# Side-chain substitutions in a minibinder against a MaoC-like domain

The starting design is a 64-residue minibinder that sets two helices and neighbouring loops against a MaoC-like domain-containing protein from Nocardiaceae. All structures and outcomes described here are computed, and none has been measured in the laboratory.

Target sequence: MTVQLPEVRLPLTFQRLIMSAGASRDFAPAHIDPDAARAGGAPGAYADVMFVLAMFERCVGEWAGGRGTLQSLDGITLHGFVLAGEDVVVRGVVTQECDTSTTVDLVLVQAADRRAASATAVVRWEGA

Starting binder sequence: SPEYFASVDSKGFKEYLEQYLKDQMKEMKAAGFSKEEIKATIQEHIDTLNRLGFGDVKVDLKLD

This is the structural model for those sequences.
Amino acid sequence: MTVQLPEVRLPLTFQRLIMSAGASRDFAPAHIDPDAARAGGAPGAYADVMFVLAMFERCVGEWAGGRGTLQSLDGITLHGFVLAGEDVVVRGVVTQECDTSTTVDLVLVQAADRRAASATAVVRWEGA
Amino acid sequence: SPEYFASVDSKGFKEYLEQYLKDQMKEMKAAGFSKEEIKATIQEHIDTLNRLGFGDVKVDLKLD
């Protein structure tokens, strides 16, 4: 039996992309201007790395609640762009459980289950 | 240009993040943000990254 975390789904509209860029104050043209992103080789405007990390943290946090904390994110790989105009879906699968911690493989996907990012999270449980 | 697929190990990704923050500082300076605004923003990101377990991420904030 594979334990799966509740998935996190976010429609990544261009407006939300701009809000994310504003919140991080990362105004690299590729994150705020689809033409600049295309000139750099991307299909369109895309989210920054801080957005990806926040989505992984959110997925773990919604699952762990107040009972555990994200201890680390390891093995982070950015496989492709996280594009405006498509839903972002974050999924997690428990791969190892120890007395005080749990290891989760995380993936961020978009349309057609295209993997845009992945990481391994270690969650430390409170009171351990 | 590929916008930068990170290494799979934490040491390589830490270096990627440090360069990412340095590049953000340059872009904010070009956009007319003050040194104080830039330093506060980058420090906020450093604090977040350290909370997420990426070790002691550091960026030299003394660039003119």

On binder helix 1, F13, Y16, L17 and Y20 gather around target V49, while Y20, Q24, E27 and M28 follow the target loop running from R25 to A28. On helix 2, H45 hydrogen-bonds to the backbone of target S24, T48 and L49 meet target M50, R51 pairs with target E57, and L52 lies against target L53. Binder loop residues F5, F33 and F54 extend the interface. Each variant is made from the best design so far and compared with it.

1. With L17P, predicted affinity is lower than for the starting design. The leucine in helix 1 rests against target V49, whereas the proline variant cannot be placed reliably on the target. Proline lacks the amide hydrogen needed for helical hydrogen bonding, so it may distort the helix as well as remove a hydrophobic contact.

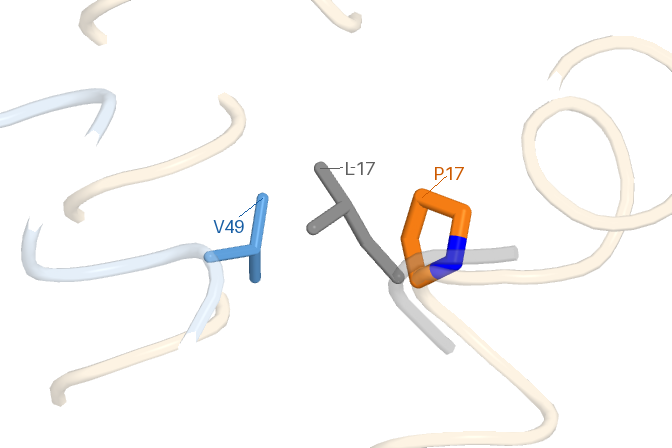
Binder L17P beside target V49, with the old side chain in gray, the new one in orange and the target residue in blue. Dashes in these pictures mark polar contacts in a single prediction; a bond that most other predictions lack is treated as absent in the text.

2. F5P leaves predicted affinity about the same, and the starting design is retained. In the N-terminal loop, phenylalanine covers target H79 and G80, while proline only grazes target F81. New contacts may offset this loss: binder V8 meets target L78 and forms a backbone hydrogen bond with it, and binder S10 reaches target G75.

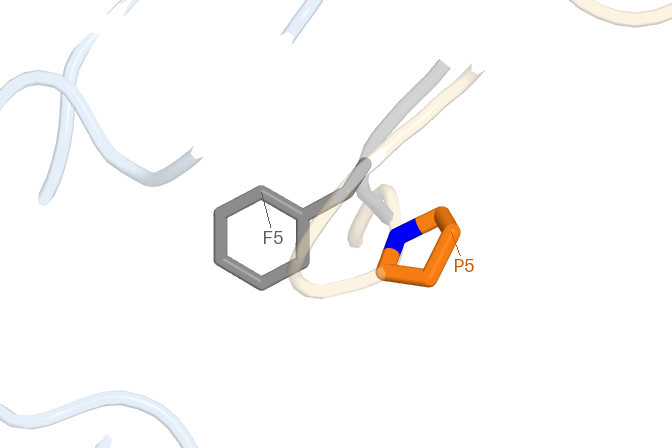
Binder F5P, with the old binder superposed on the new pose.

3. Predicted affinity is far lower with M28F. The methionine, late in helix 1, lies along target R25, and no dependable binding mode emerges once it is replaced. A flexible, unbranched chain probably fits beside this arginine in a way that a rigid ring cannot.

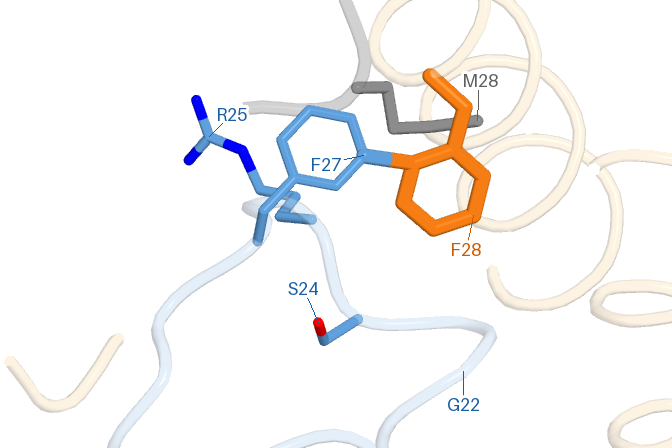
Binder M28F among target G22, S24, R25 and F27.

4. Y20F gives higher predicted affinity and is carried forward. Removing the hydroxyl from this helix 1 residue costs hydrogen bonds to target D26 and D48, but the ring still contacts both and target V49. It also reaches target M50, as binder H45 now does. The hydrogen bonds may not have repaid the cost of stripping water from the hydroxyl, and the plain ring may settle better against the methionine.

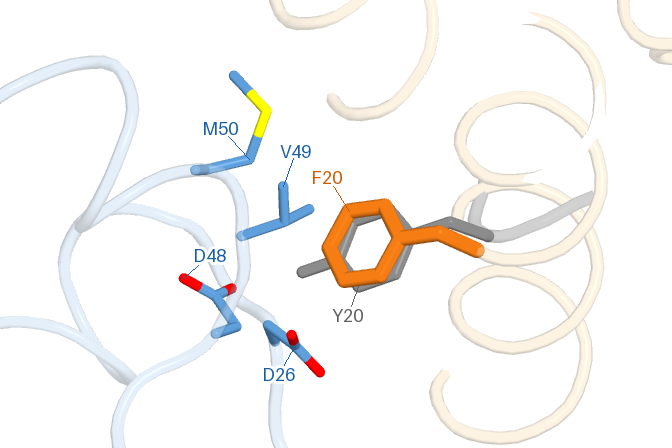
Binder Y20F with target D26, D48, V49 and M50.

5. The F13L variant has much lower predicted affinity. In the best design so far, this helix 1 phenylalanine spans target V49, I76 and L78; with leucine, the binder's position becomes uncertain. Leucine is also hydrophobic, which suggests that the patch depends on the reach or flat shape of the ring.

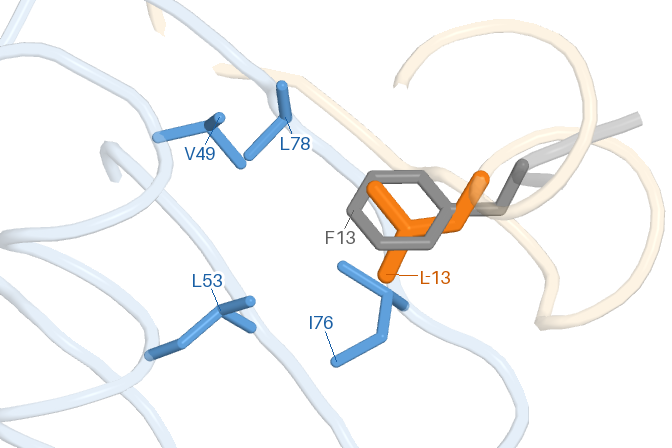
Binder F13L, overlaid on the earlier pose, with target V49, L53, I76 and L78.

6. For A6E, predicted affinity is higher, and the substitution is kept. Alanine in the N-terminal loop only brushes target L78, and glutamate makes no lasting contact. However, binder E3 gains a contact with target P43, and binder F5 and V8 gain contacts with target L78. The benefit therefore seems indirect, perhaps reflecting a change in how the loop lies.

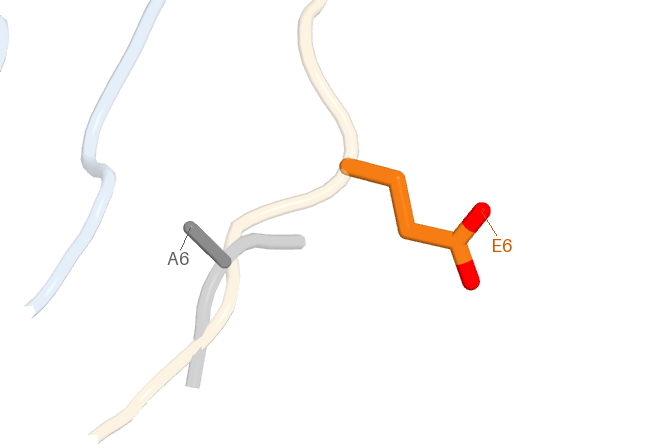
Binder A6E, with the old binder aligned to the new pose.

7. L52K results in far lower predicted affinity. This helix 2 leucine nestles among target L53, E57, L70 and L73, and its backbone hydrogen-bonds to that of L73. The lysine variant has no well-defined placement. Although target E57 offers an opposite charge, burying lysine among leucines is probably too costly.

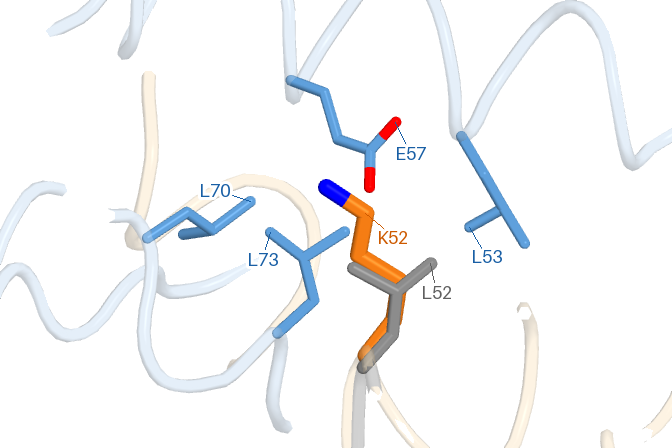
Binder L52K, overlaid on the earlier pose, with target L53, E57, L70 and L73.

8. Together, F20L and F54A make predicted affinity much lower. Binder F20 contacts target D26, D48, V49 and M50, while F54, in the loop after helix 2, contacts target L73 and I76. Without these rings, no convincing complex is predicted. Both substitutions remove hydrophobic surface, but their individual effects cannot be separated.

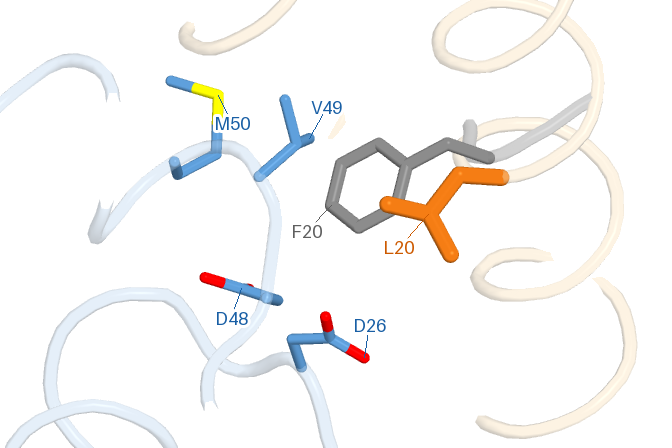
Binder F20L, overlaid on the earlier pose, with target D26, D48, V49 and M50.

9. When H45W is introduced, predicted affinity is far lower. The helix 2 histidine hydrogen-bonds to the backbone of target S24 and fits against S24 and M50. Tryptophan leaves the binding mode unresolved, plausibly because its larger ring crowds this space and cannot keep the same hydrogen-bond geometry.

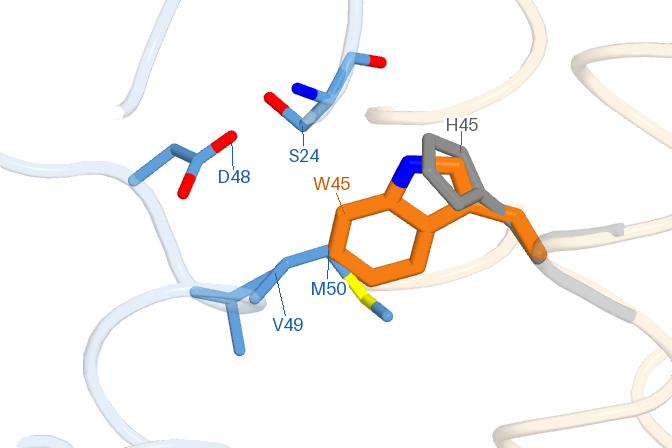
Binder H45W, overlaid on the earlier pose, with target S24, D48, V49 and M50.

10. The charge reversal E3K yields lower predicted affinity. Glutamate near the binder's N-terminus leans on target P43 and shares a backbone hydrogen bond with target G41, whereas lysine holds no persistent contact. Neither lost interaction is a charge pair, so the contacts do not explain why lysine disengages.

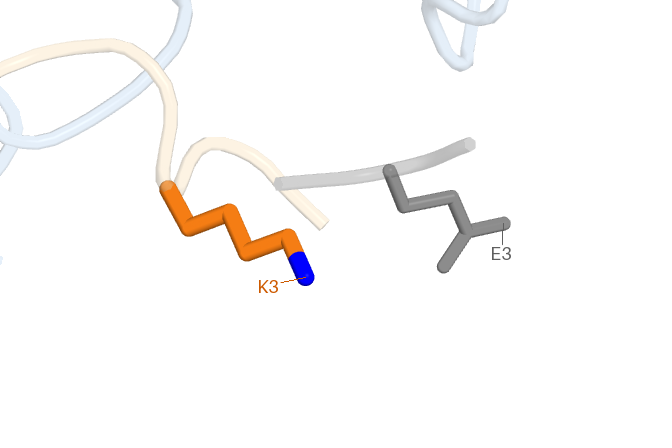
Binder E3K, with the old binder superposed on the new pose.

11. Predicted affinity is essentially unchanged by Q24H, so glutamine stays. At this helix 1 position, both residues hydrogen-bond to the backbone of target S24 and R25 and touch target D26; histidine adds some packing against R25. The shared hydrogen bonds probably explain why either side chain serves.

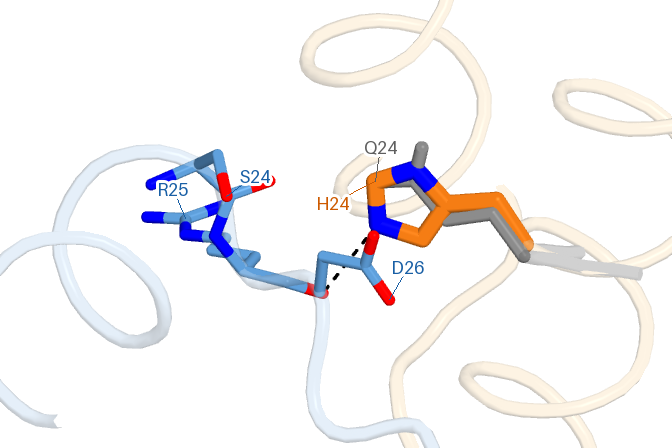
Binder Q24H beside target S24, R25 and D26.

12. A31L brings higher predicted affinity and joins the best design so far. Alanine near the end of helix 1 has no stable contact with the target, but leucine reaches target F27. The longer aliphatic chain probably helps by covering more of an aromatic ring that binder F33 already contacts.

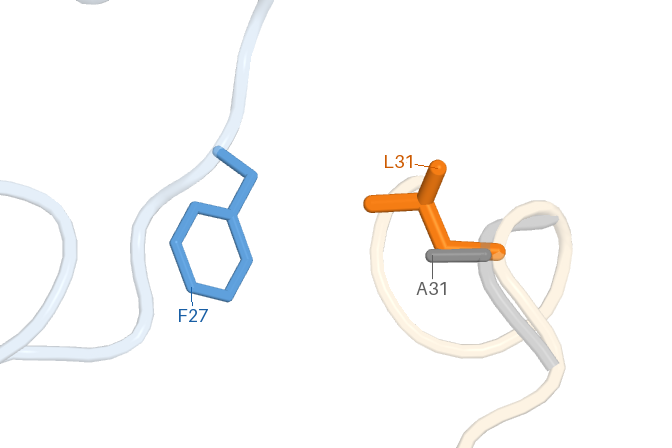
Binder A31L beside target F27.

13. With T48Y in helix 2, predicted affinity is much lower. Tyrosine keeps threonine's contact with target M50 and adds packing and a hydrogen bond to target E57, while binder F54 gains target L53. However, binder R51 loses its salt bridge to E57, and binder F5 loses target H79 and G80. The bulky ring may displace the arginine and shift the binder, at a cost greater than its new contacts repay.

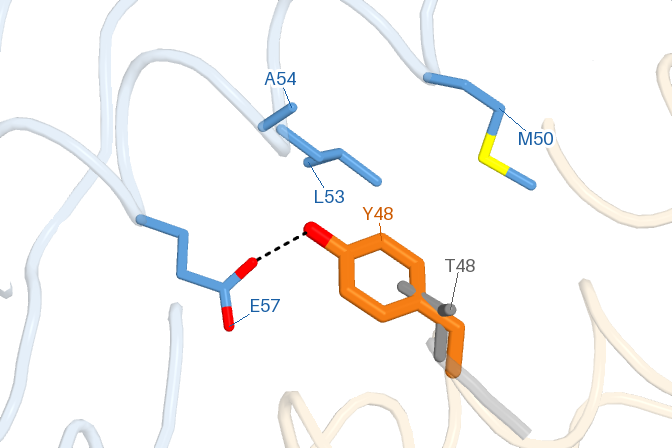
Binder T48Y with target M50, L53, A54 and E57.

14. F33W leads to far lower predicted affinity. Phenylalanine in the loop between the helices sits against target F27, and the tryptophan variant finds no reliable docking position. The larger ring may not fit the space available there.

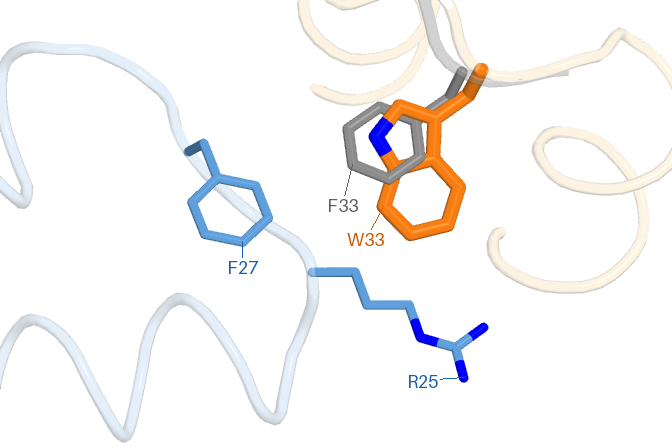
Binder F33W near target R25 and F27.

15. Predicted affinity is higher for the pair S7E and F54M, and both are carried forward. In the N-terminal loop, serine only skims target L78 and H79, whereas glutamate lies against target T77 and H79 and hydrogen-bonds to the latter. At binder position 54, methionine keeps the contact with target I76 and exchanges target L73 for L53. The gain could come from the new hydrogen bond, the more adaptable hydrophobic chain, or both.

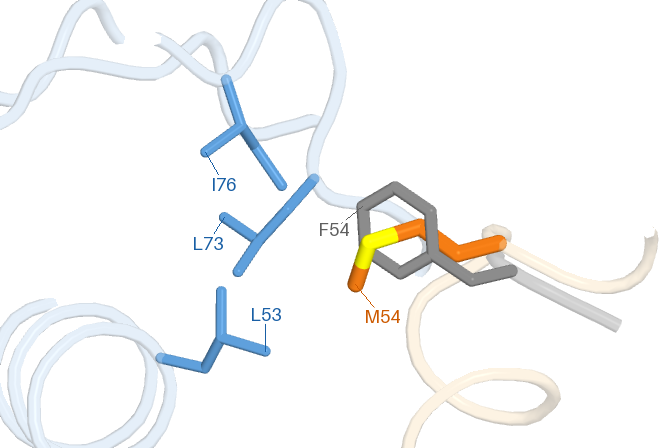
Binder F54M with target L53, L73 and I76.

16. Combining F13W with R51A gives much lower predicted affinity. Beforehand, binder F13 covers target V49, I76 and L78, and binder R51 forms the salt bridge to target E57; afterwards, the complex cannot be modelled with confidence. Crowding of the hydrophobic patch and loss of the charge pair are both plausible causes, and neither is tested alone.

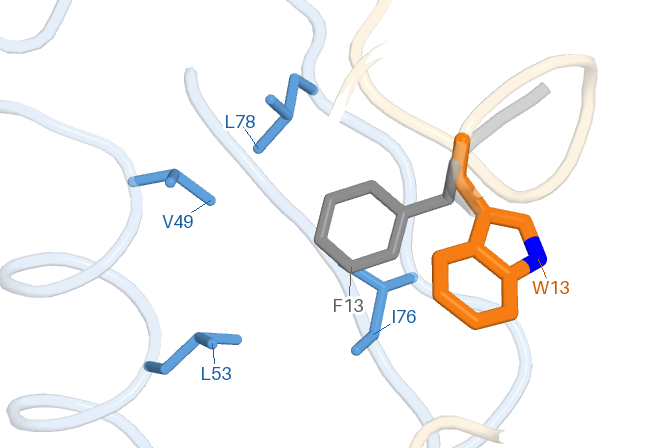
Binder F13W, overlaid on the earlier pose, with target V49, L53, I76 and L78.

17. The D56S variant shows far lower predicted affinity. Neither residue, in the loop beyond helix 2, contacts the target consistently, and the only loss is a contact between binder E27 and target A28. This hardly accounts for so large an effect, although aspartate might support the binder's own loop structure.

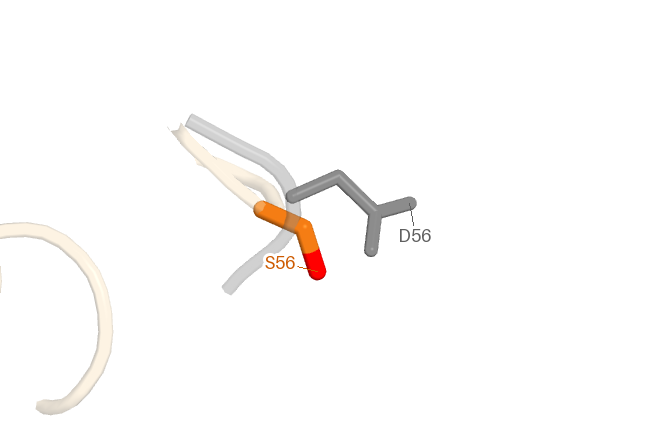
Binder D56S, with the old binder aligned to the new pose.

The best design overall is variant 15, which carries A6E, S7E, Y20F, A31L and F54M. Its predicted affinity is far higher than that of the starting design, and its interface is modelled with confidence.

Final binder sequence: SPEYFEEVDSKGFKEYLEQFLKDQMKEMKALGFSKEEIKATIQEHIDTLNRLGMGDVKVDLKLD

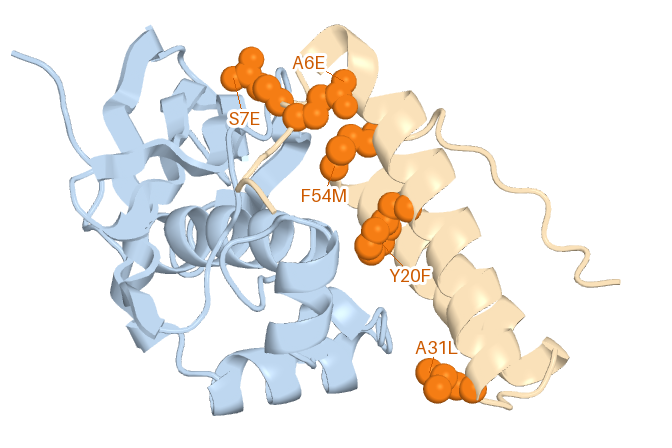
The final complex, with the target in pale blue, the binder in pale orange and the side chains that differ from the start as orange spheres.

Against this target, the predictions favor closely fitted hydrophobic side chains at the centre of the interface: phenylalanine at binder position 13 over target V49, I76 and L78, phenylalanine rather than tyrosine at 20 beside target M50, and leucine at 52 among target L53, L70 and L73. Along the target loop, they favor binder M28 against R25, and binder L31 and F33 against F27.

The favored polar contacts are glutamine or histidine at binder position 24 and histidine at 45, which hydrogen-bond to the target backbone, and probably binder R51 paired with target E57. The models also prefer an acidic N-terminal loop lying along target T77 to F81, although binder E7 is supported only jointly with M54. They argue against proline at binder position 17, lysine at 3 or 52, leucine at 13, serine at 56, and bulkier aromatic side chains at 28, 33, 45 or 48.